# Side-chain changes in a minibinder against a helix-turn-helix regulator

The target is a helix-turn-helix transcriptional regulator from Micrococcales, or possibly one domain of it.

Target sequence: MPDSSTTPRGRTGRGDAPSPIRCHLDEVLAARGMTLTELSREAGISVTNLSLLKNNHVRAIRYSTLEALCRVLDCQPGDLLTHLADGEDPA

The starting design is a minibinder of 91 residues: GPAEREAAAVAELRSEIRQFVTELGEMRPELDMSDMRDATSAVGTILELISEFSSRISEANAKRLLEEGLDGLKEIPGSTEEIVQAALAAQ

Backbone model:
Amino acid sequence: MPDSSTTPRGRTGRGDAPSPIRCHLDEVLAARGMTLTELSREAGISVTNLSLLKNNHVRAIRYSTLEALCRVLDCQPGDLLTHLADGEDPA
Amino acid sequence: GPAEREAAAVAELRSEIRQFVTELGEMRPELDMSDMRDATSAVGTILELISEFSSRISEANAKRLLEEGLDGLKEIPGSTEEIVQAALAAQ
Repeated sequence: MPDSSTTPRGRTGRGDAPSPIRCHLDEVLAARGMTLTELSREAGISVTNLSLLKNNHVRAIRYSTLEALCRVLDCQPGDLLTHLADGEDPA
Repeated sequence: GPAEREAAAVAELRSEIRQFVTELGEMRPELDMSDMRDATSAVGTILELISEFSSRISEANAKRLLEEGLDGLKEIPGSTEEIVQAALAAQ
């Protein structure tokens, strides 16, 4: 729904924009010293789709994709995806 | 030998970059090359791919493949020479 709106609105004259889901794949990869192509090969997910995911360009993620990432990266879904609540700005 | 190993690495990297650029150009509404943040993500991914291969290819080949990838990005609808160069400078 957000289009060219400049910022998420507070509670004043406009309702809050939906909070983004943040993907932490880039941090998880860095922590493990794993490259994009290595993850792509081991998880069976294209570099393009991994790039879109890690740069927060996707609107959906399949459970099978999430399972493959968690298995290969030895992590939980919550390590990969978090929700920024309304009114929370990165500090 | 060494030349054959480098040629194989160059071919692999070229294939990865071409696949990425092709898939971005194929109706990927998640990414809009006229948007600076999206263009920055696309260029950043090409640089990540090149970085993964940096120990297996010469600097001359890395530069050639970077230019090939950037040229490919410039052909994607919404993309321009100017936005691709700005995205590269933002790295």

The site is a largely helical surface of the target, running from T35, T37 and R41, through V47, T48, S51 and L52, to K54, N55 and the loop residue H57. The binder faces it with its first two helices and the loop between them.

All structures and binding outcomes here are computer predictions, not measurements. Each trial alters the best design so far, called the parent sequence, and is compared with it.

## Trial 1: E16→I

E16, in the binder's first helix, only grazes target T37 and V47. Variant E16→I is predicted to be affinity-enhancing. The isoleucine rests against T37, and its branched hydrocarbon probably suits the threonine's methyl group better than a carboxylate does. The change is carried forward.

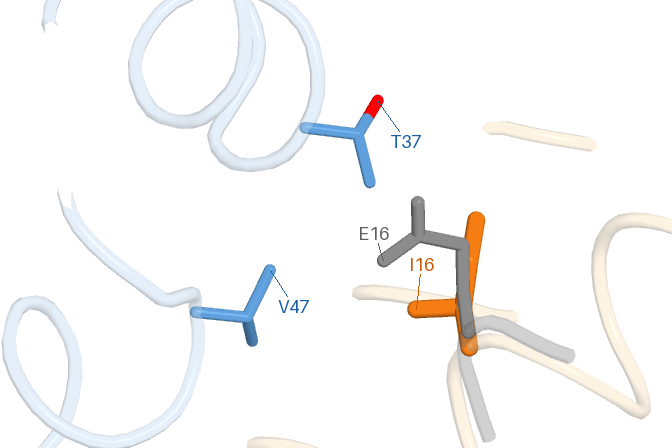
E16→I beside target T37 and V47, with the old side chain in gray, the new one in orange and target residues in blue. Only one of the repeated predictions is pictured each time, with dashes for its possible hydrogen bonds; the description keeps to bonds found in a majority of the models.

## Trial 2: E52→K

E52, in the binder's second helix, lies against target T35, L36 and T37. It hydrogen-bonds to both threonines and to the backbone of L36 and T37. Against the target, the E52→K form is predicted to perform far worse than the parent sequence, and no reliable bound arrangement emerges. Glutamate can accept hydrogen bonds from hydroxyls and backbone amides, whereas lysine's ammonium group can only donate them, which likely explains the loss. E52 stays.

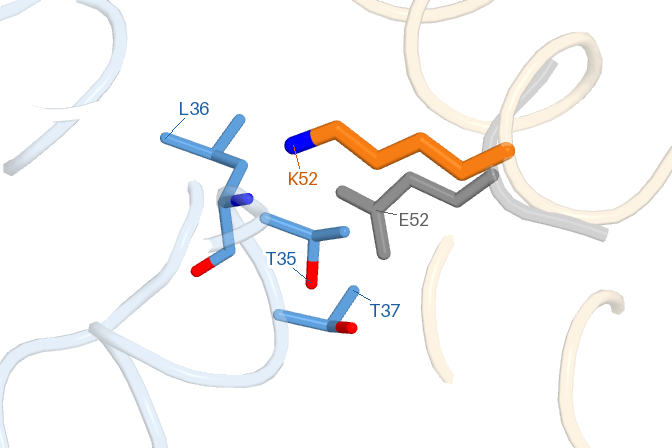
E52→K, overlaid on the parent's pose, with target T35, L36 and T37.

## Trial 3: E48→V and E52→K

Both changes fall in the second helix. Binder E48 forms a salt bridge with target K54, touches L36 and sits near the like-charged D26, while E52 holds the target's T35–T37 segment. In this model, the pair appears to leave the binder far worse at binding the target. The binder cannot be placed with confidence. Since E52→K does this alone, the valine's own effect is unknown, beyond its failure to compensate. Neither change is kept.

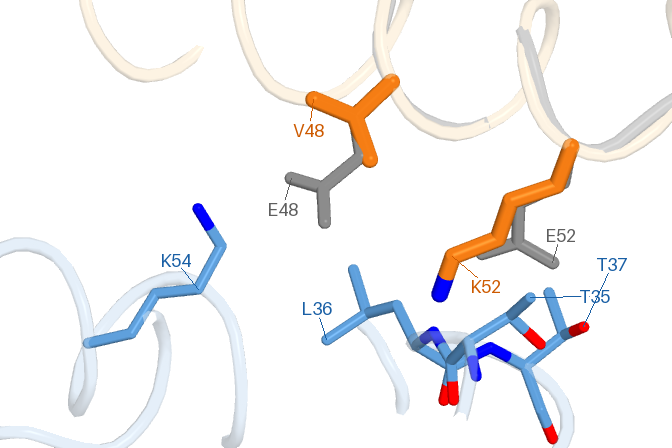
E48→V and E52→K, overlaid on the parent's pose, with target T35, L36, T37 and K54.

## Trial 4: E48→D

This change shortens binder E48, the partner of target K54 and L36, by one methylene group. Variant E48→D is predicted to be affinity-lowering. Aspartate keeps the salt bridge with K54 but no longer lies against L36. Charge alone therefore seems insufficient, and the longer side chain may supply useful reach and packing. The parent sequence retains E48.

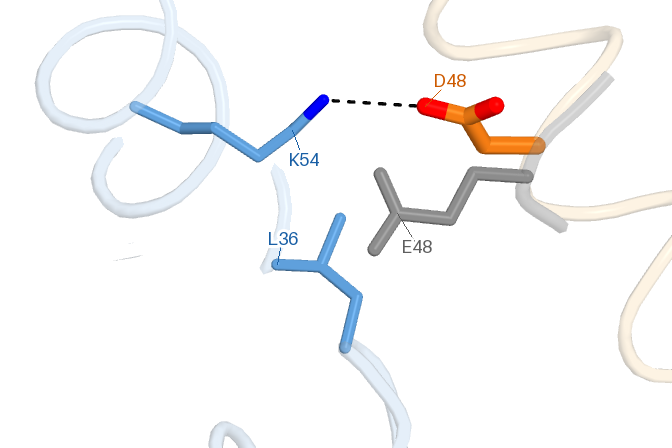
E48→D with target L36 and K54.

## Trial 5: Q19→Y and E23→Q

In the first helix, binder Q19 brushes target T48, while E23 lies against T48 and hydrogen-bonds to it and to S46. The doubly changed form is expected to perform far worse against the target than the parent sequence. Y19 makes only glancing contact with S46 and T48, and Q23 stays against T48 but loses the hydrogen bonds. A neutral amide may be a poorer partner for these hydroxyls than a carboxylate, although the tyrosine could also contribute. Both changes are dropped.

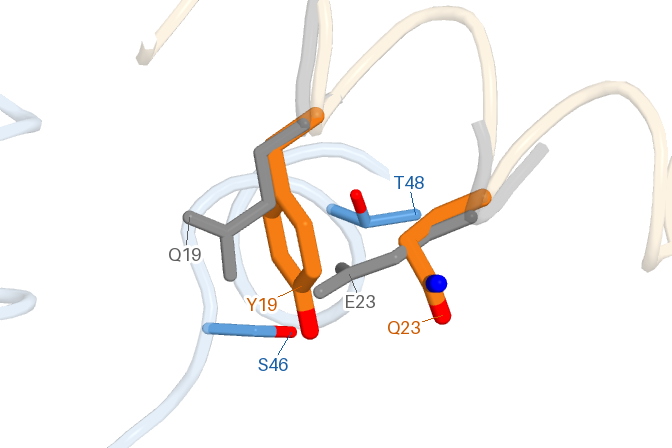
Q19→Y and E23→Q with target S46 and T48.

## Trial 6: D32→E and R37→T

Binder D32, in the loop, has no persistent target contact at this stage, and R37, in the second helix, just reaches target H57. In this model, the two changes appear to weaken binding. E32 likewise finds no steady partner, and the new threonine only skims H57, so the contacts do not explain the result. The parent sequence stands.

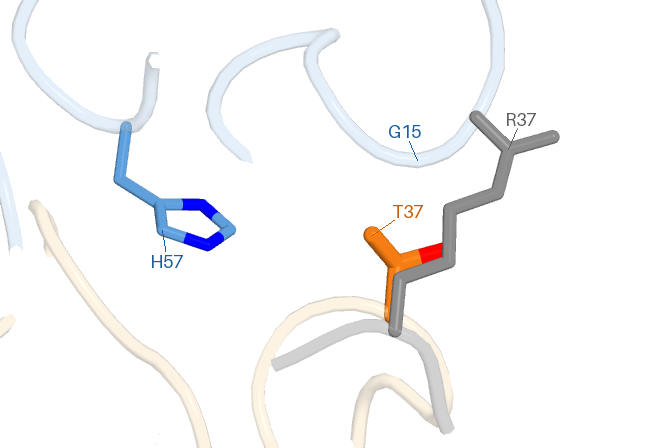
R37→T with target G15 and H57.

## Trial 7: R28→Q and E52→K

Binder R28, in the first helix, makes no lasting contact with the target, whereas E52 is hydrogen-bonded to the T35–T37 segment. The variant is predicted to lower affinity sharply. Once more the complex has no dependable geometry. The lysine is enough to account for this, and the effect of R28→Q cannot be separated from it. Neither change is adopted.

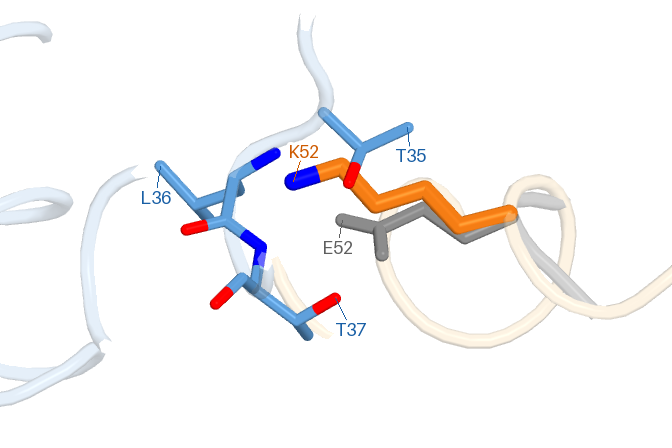
E52→K, superimposed on the parent's pose, beside target T35, L36 and T37.

## Trial 8: F20→E

The ring of binder F20, in the first helix, rests on target T48. Against the target, the F20→E form is computed to perform far worse than the parent sequence. Its placement is too uncertain for new contacts to be assigned. A plausible reason is that glutamate removes nonpolar packing and puts a charge where the interface restricts access to water. F20 is retained.

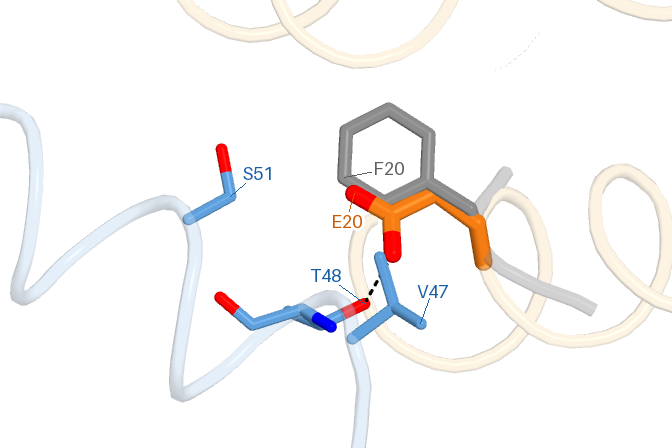
F20→E with target V47, T48 and S51.

## Trial 9: E52→L

Here a nonpolar side chain replaces the binder glutamate that bonds to target T35, L36 and T37. In this model, E52→L appears to leave the binder much less able to bind, and it yields no trustworthy docked structure. Because neutral leucine fares badly just as lysine does, the likely common cause is loss of the carboxylate's hydrogen bonds. The parent sequence keeps E52.

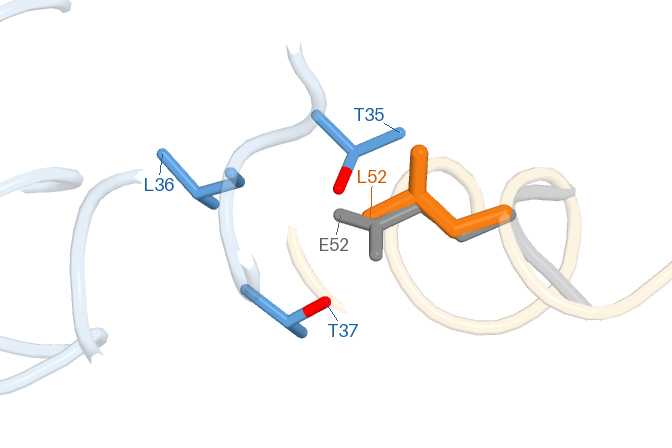
E52→L, overlaid on the parent's pose, with target T35, L36 and T37.

## Trial 10: T45→A

Binder T45, in the second helix, sits against target S51 and hydrogen-bonds to it. Variant T45→A is predicted to be strongly affinity-lowering. Alanine has no hydroxyl and scarcely reaches S51. Elsewhere, binder I16 gains contact with target V47, but binder D38 loses its hold on H57 and binder S41 no longer rests on N55. The threonine may therefore help seat the whole helix, and it stays.

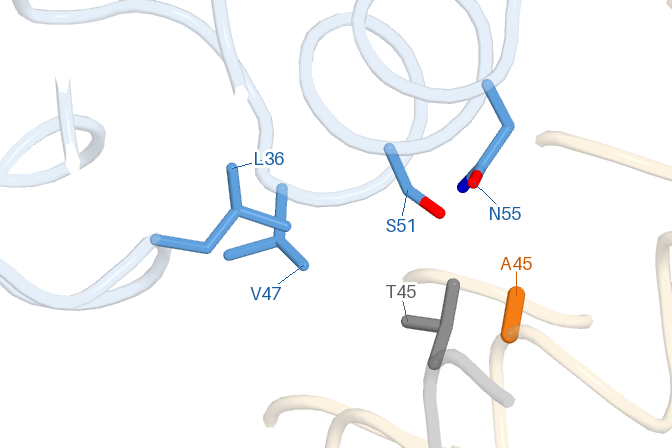
T45→A with target L36, V47, S51 and N55.

## Trial 11: D38→F

Binder D38, in the second helix, touches target H57 and forms a hydrogen bond with it. Against the target, the D38→F form is predicted to perform better than the parent sequence. Phenylalanine gives up the hydrogen bond but lies against target L52 as well as H57. A broad ring probably suits this leucine and histidine surface better than a small charged group does. F38 joins I16 in the parent sequence.

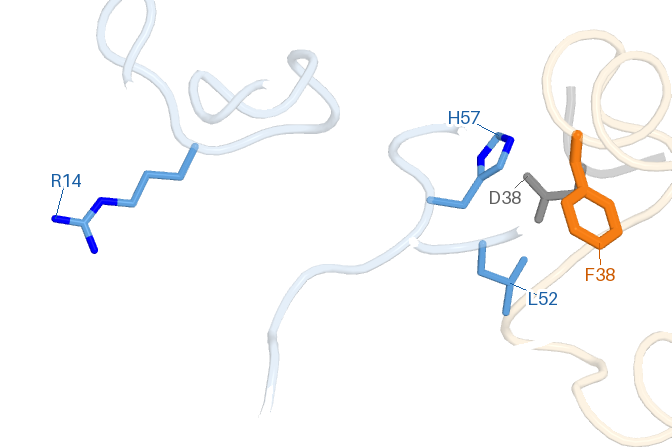
D38→F with target R14, L52 and H57.

## Trial 12: F38→Y

This change adds a hydroxyl to the binder ring that now meets target L52 and H57. In this model, F38→Y appears to leave the binder no better or worse at binding. Tyrosine keeps the contact with H57 but not with L52, which suggests that reaching L52 from here is dispensable. With no clear gain, F38 remains.

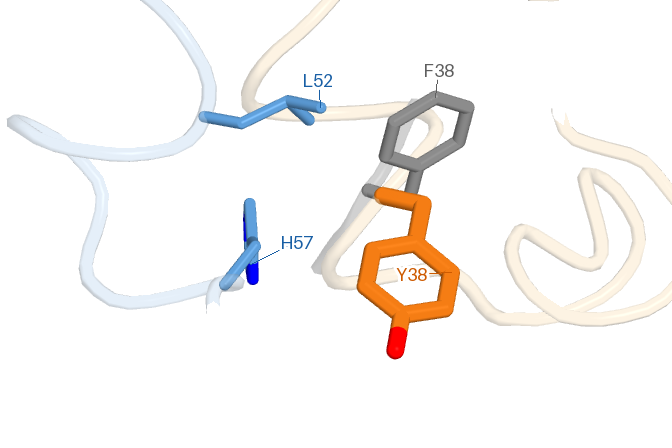
F38→Y with target L52 and H57.

## Trial 13: E30→G and R64→E

Neither binder E30, in the first helix, nor R64, in the third, engages the target consistently. The variant is predicted to be affinity-preserving. The new residues also lack steady contacts, which probably explains the tolerance, although glycine generally makes a helix less stable. The changes are not carried forward.

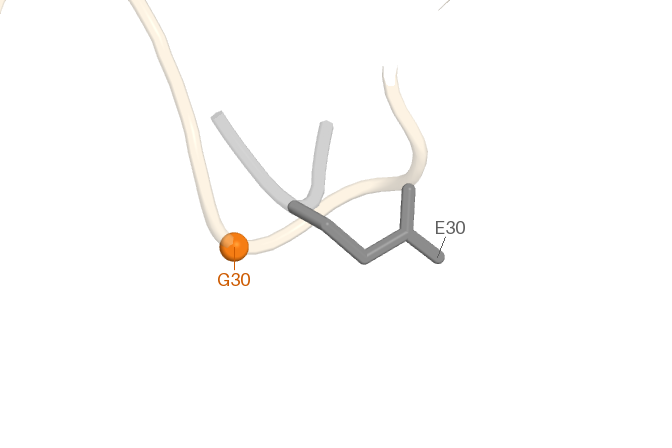
E30→G, with no target residue near enough to be drawn.

## Trial 14: F38→H

Binder F38, lying against target L52 and H57, is exchanged for a smaller, polar ring. The F38→H form is expected to perform on a par with the parent sequence. Histidine loses L52 but both touches and hydrogen-bonds to H57, and binder L24 comes against target T48. Phenylalanine, tyrosine and histidine behave similarly, so a ring beside H57 may be what matters. The parent sequence still carries F38.

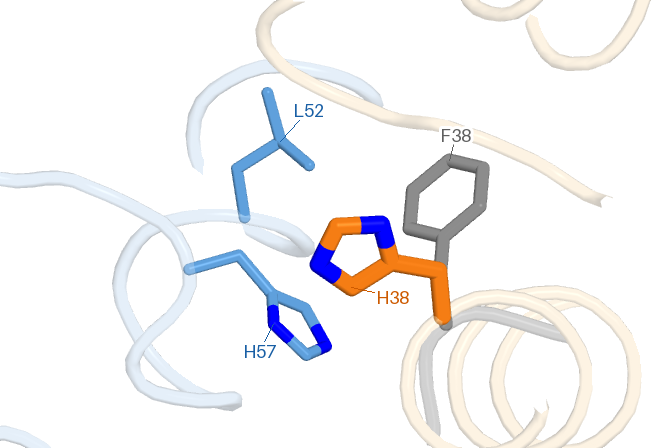
F38→H with target L52 and H57.

## Trial 15: F20→L

Leucine replaces the binder ring that rests on target T48. In this model, F20→L appears to leave the binder worse at binding the target. L20 still meets T48, and binder L24 and M33 gain contact with target T48 and H57, respectively. However, binder I16 parts from target T37, and F38 from H57. Together with F20→E, this suggests that the position needs the ring's size and shape as well as its nonpolar character. F20 stays.

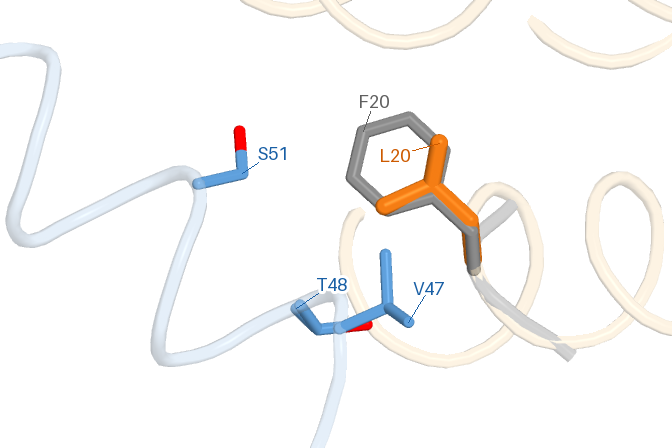
F20→L with target V47, T48 and S51.

## Trial 16: R37→E and S41→F

In the second helix, binder R37 grazes target H57, while S41 hydrogen-bonds to H57 and touches N55. The variant is predicted to enhance affinity. E37 has no stable target contact, but F41 spreads across target S51, L52, N55 and H57.

The surroundings also adjust. Binder L24 meets target T48, and M33 meets H57 as F38 leaves it. Binder T45 loses its packing against S51 but keeps the hydrogen bond, and E48 is no longer close to target D26. The broad coverage by F41 is a plausible source of the gain, but neither change is tested alone. Both are carried forward.

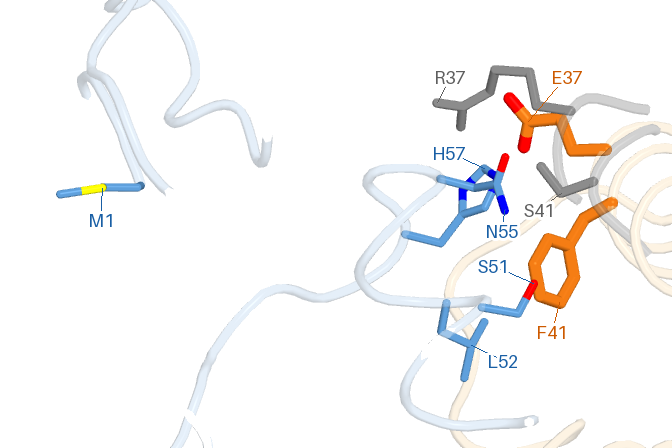
R37→E and S41→F with target residues including S51, L52, N55 and H57.

## Trial 17: D32→P and L49→D

In the current parent sequence, binder loop residue D32 forms a salt bridge with target R59, and L49, in the second helix, lies against target V47. This form is predicted to perform far worse than the parent sequence. P32 merely brushes R59, and D49 hardly reaches T37 and V47. Binder E23 gains a hydrogen bond to target S46, but T45 loses its bond to S51 and E52 its packing against T37. The broken salt bridge, the charge beside a nonpolar valine, or both could be responsible. Neither change is kept.

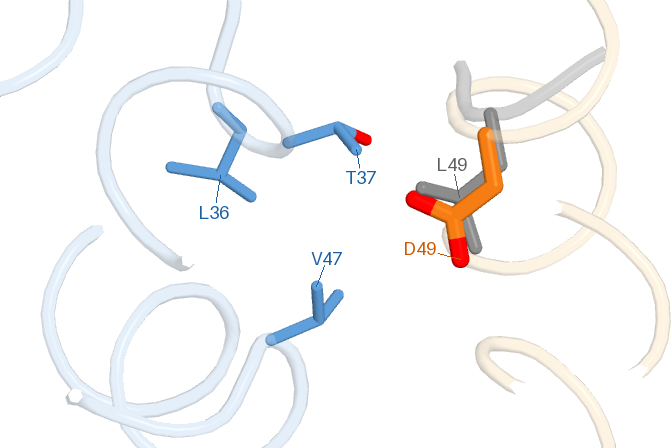
L49→D with target L36, T37 and V47.

## The final design

The best design is the one from trial 16, carrying E16→I, R37→E, D38→F and S41→F. It is predicted to bind far better than the starting design, and its interface is modelled with confidence.

Final sequence: GPAEREAAAVAELRSIIRQFVTELGEMRPELDMSDMEFATFAVGTILELISEFSSRISEANAKRLLEEGLDGLKEIPGSTEEIVQAALAAQ

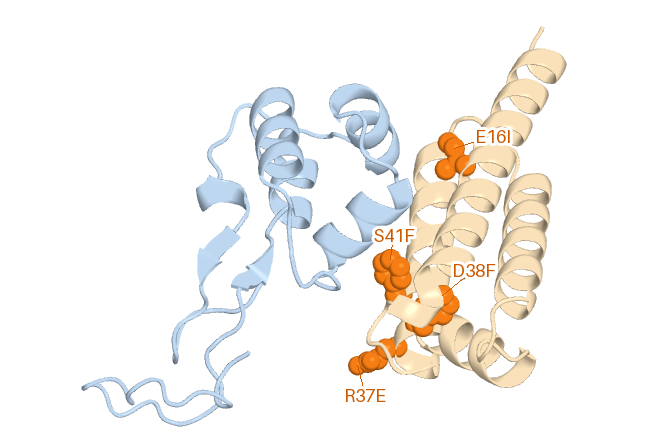
The final complex, with the target in pale blue, the binder in pale orange and side chains that differ from the start as orange spheres.

## What this target wants from a binder

The predictions favor well-placed polar groups along the binder's second helix. The clearest is E52, whose carboxylate meets the hydroxyls and backbone of target T35–T37. Threonine at binder position 45 supplies a hydrogen bond to target S51, and glutamate is preferred to aspartate at position 48, opposite K54. Binder E23, facing target T48, and D32, facing R59, also look worth keeping, though the evidence comes only from paired changes.

Around these, the predictions favor nonpolar and aromatic packing: binder I16 on target T37, F20 on T48 and, less certainly, L49 on V47. Near target L52 and H57, they favor a ring at binder position 38 and phenylalanine at 41, the latter tested only alongside E37.

The predictions argue against lysine or leucine at binder position 52, alanine at 45, a shorter acid at 48, and a charged or smaller side chain at 20. Trading a hydrogen bond for packing thus appears useful near target H57, while the hydrogen bonds to T35–T37 and S51 appear best preserved.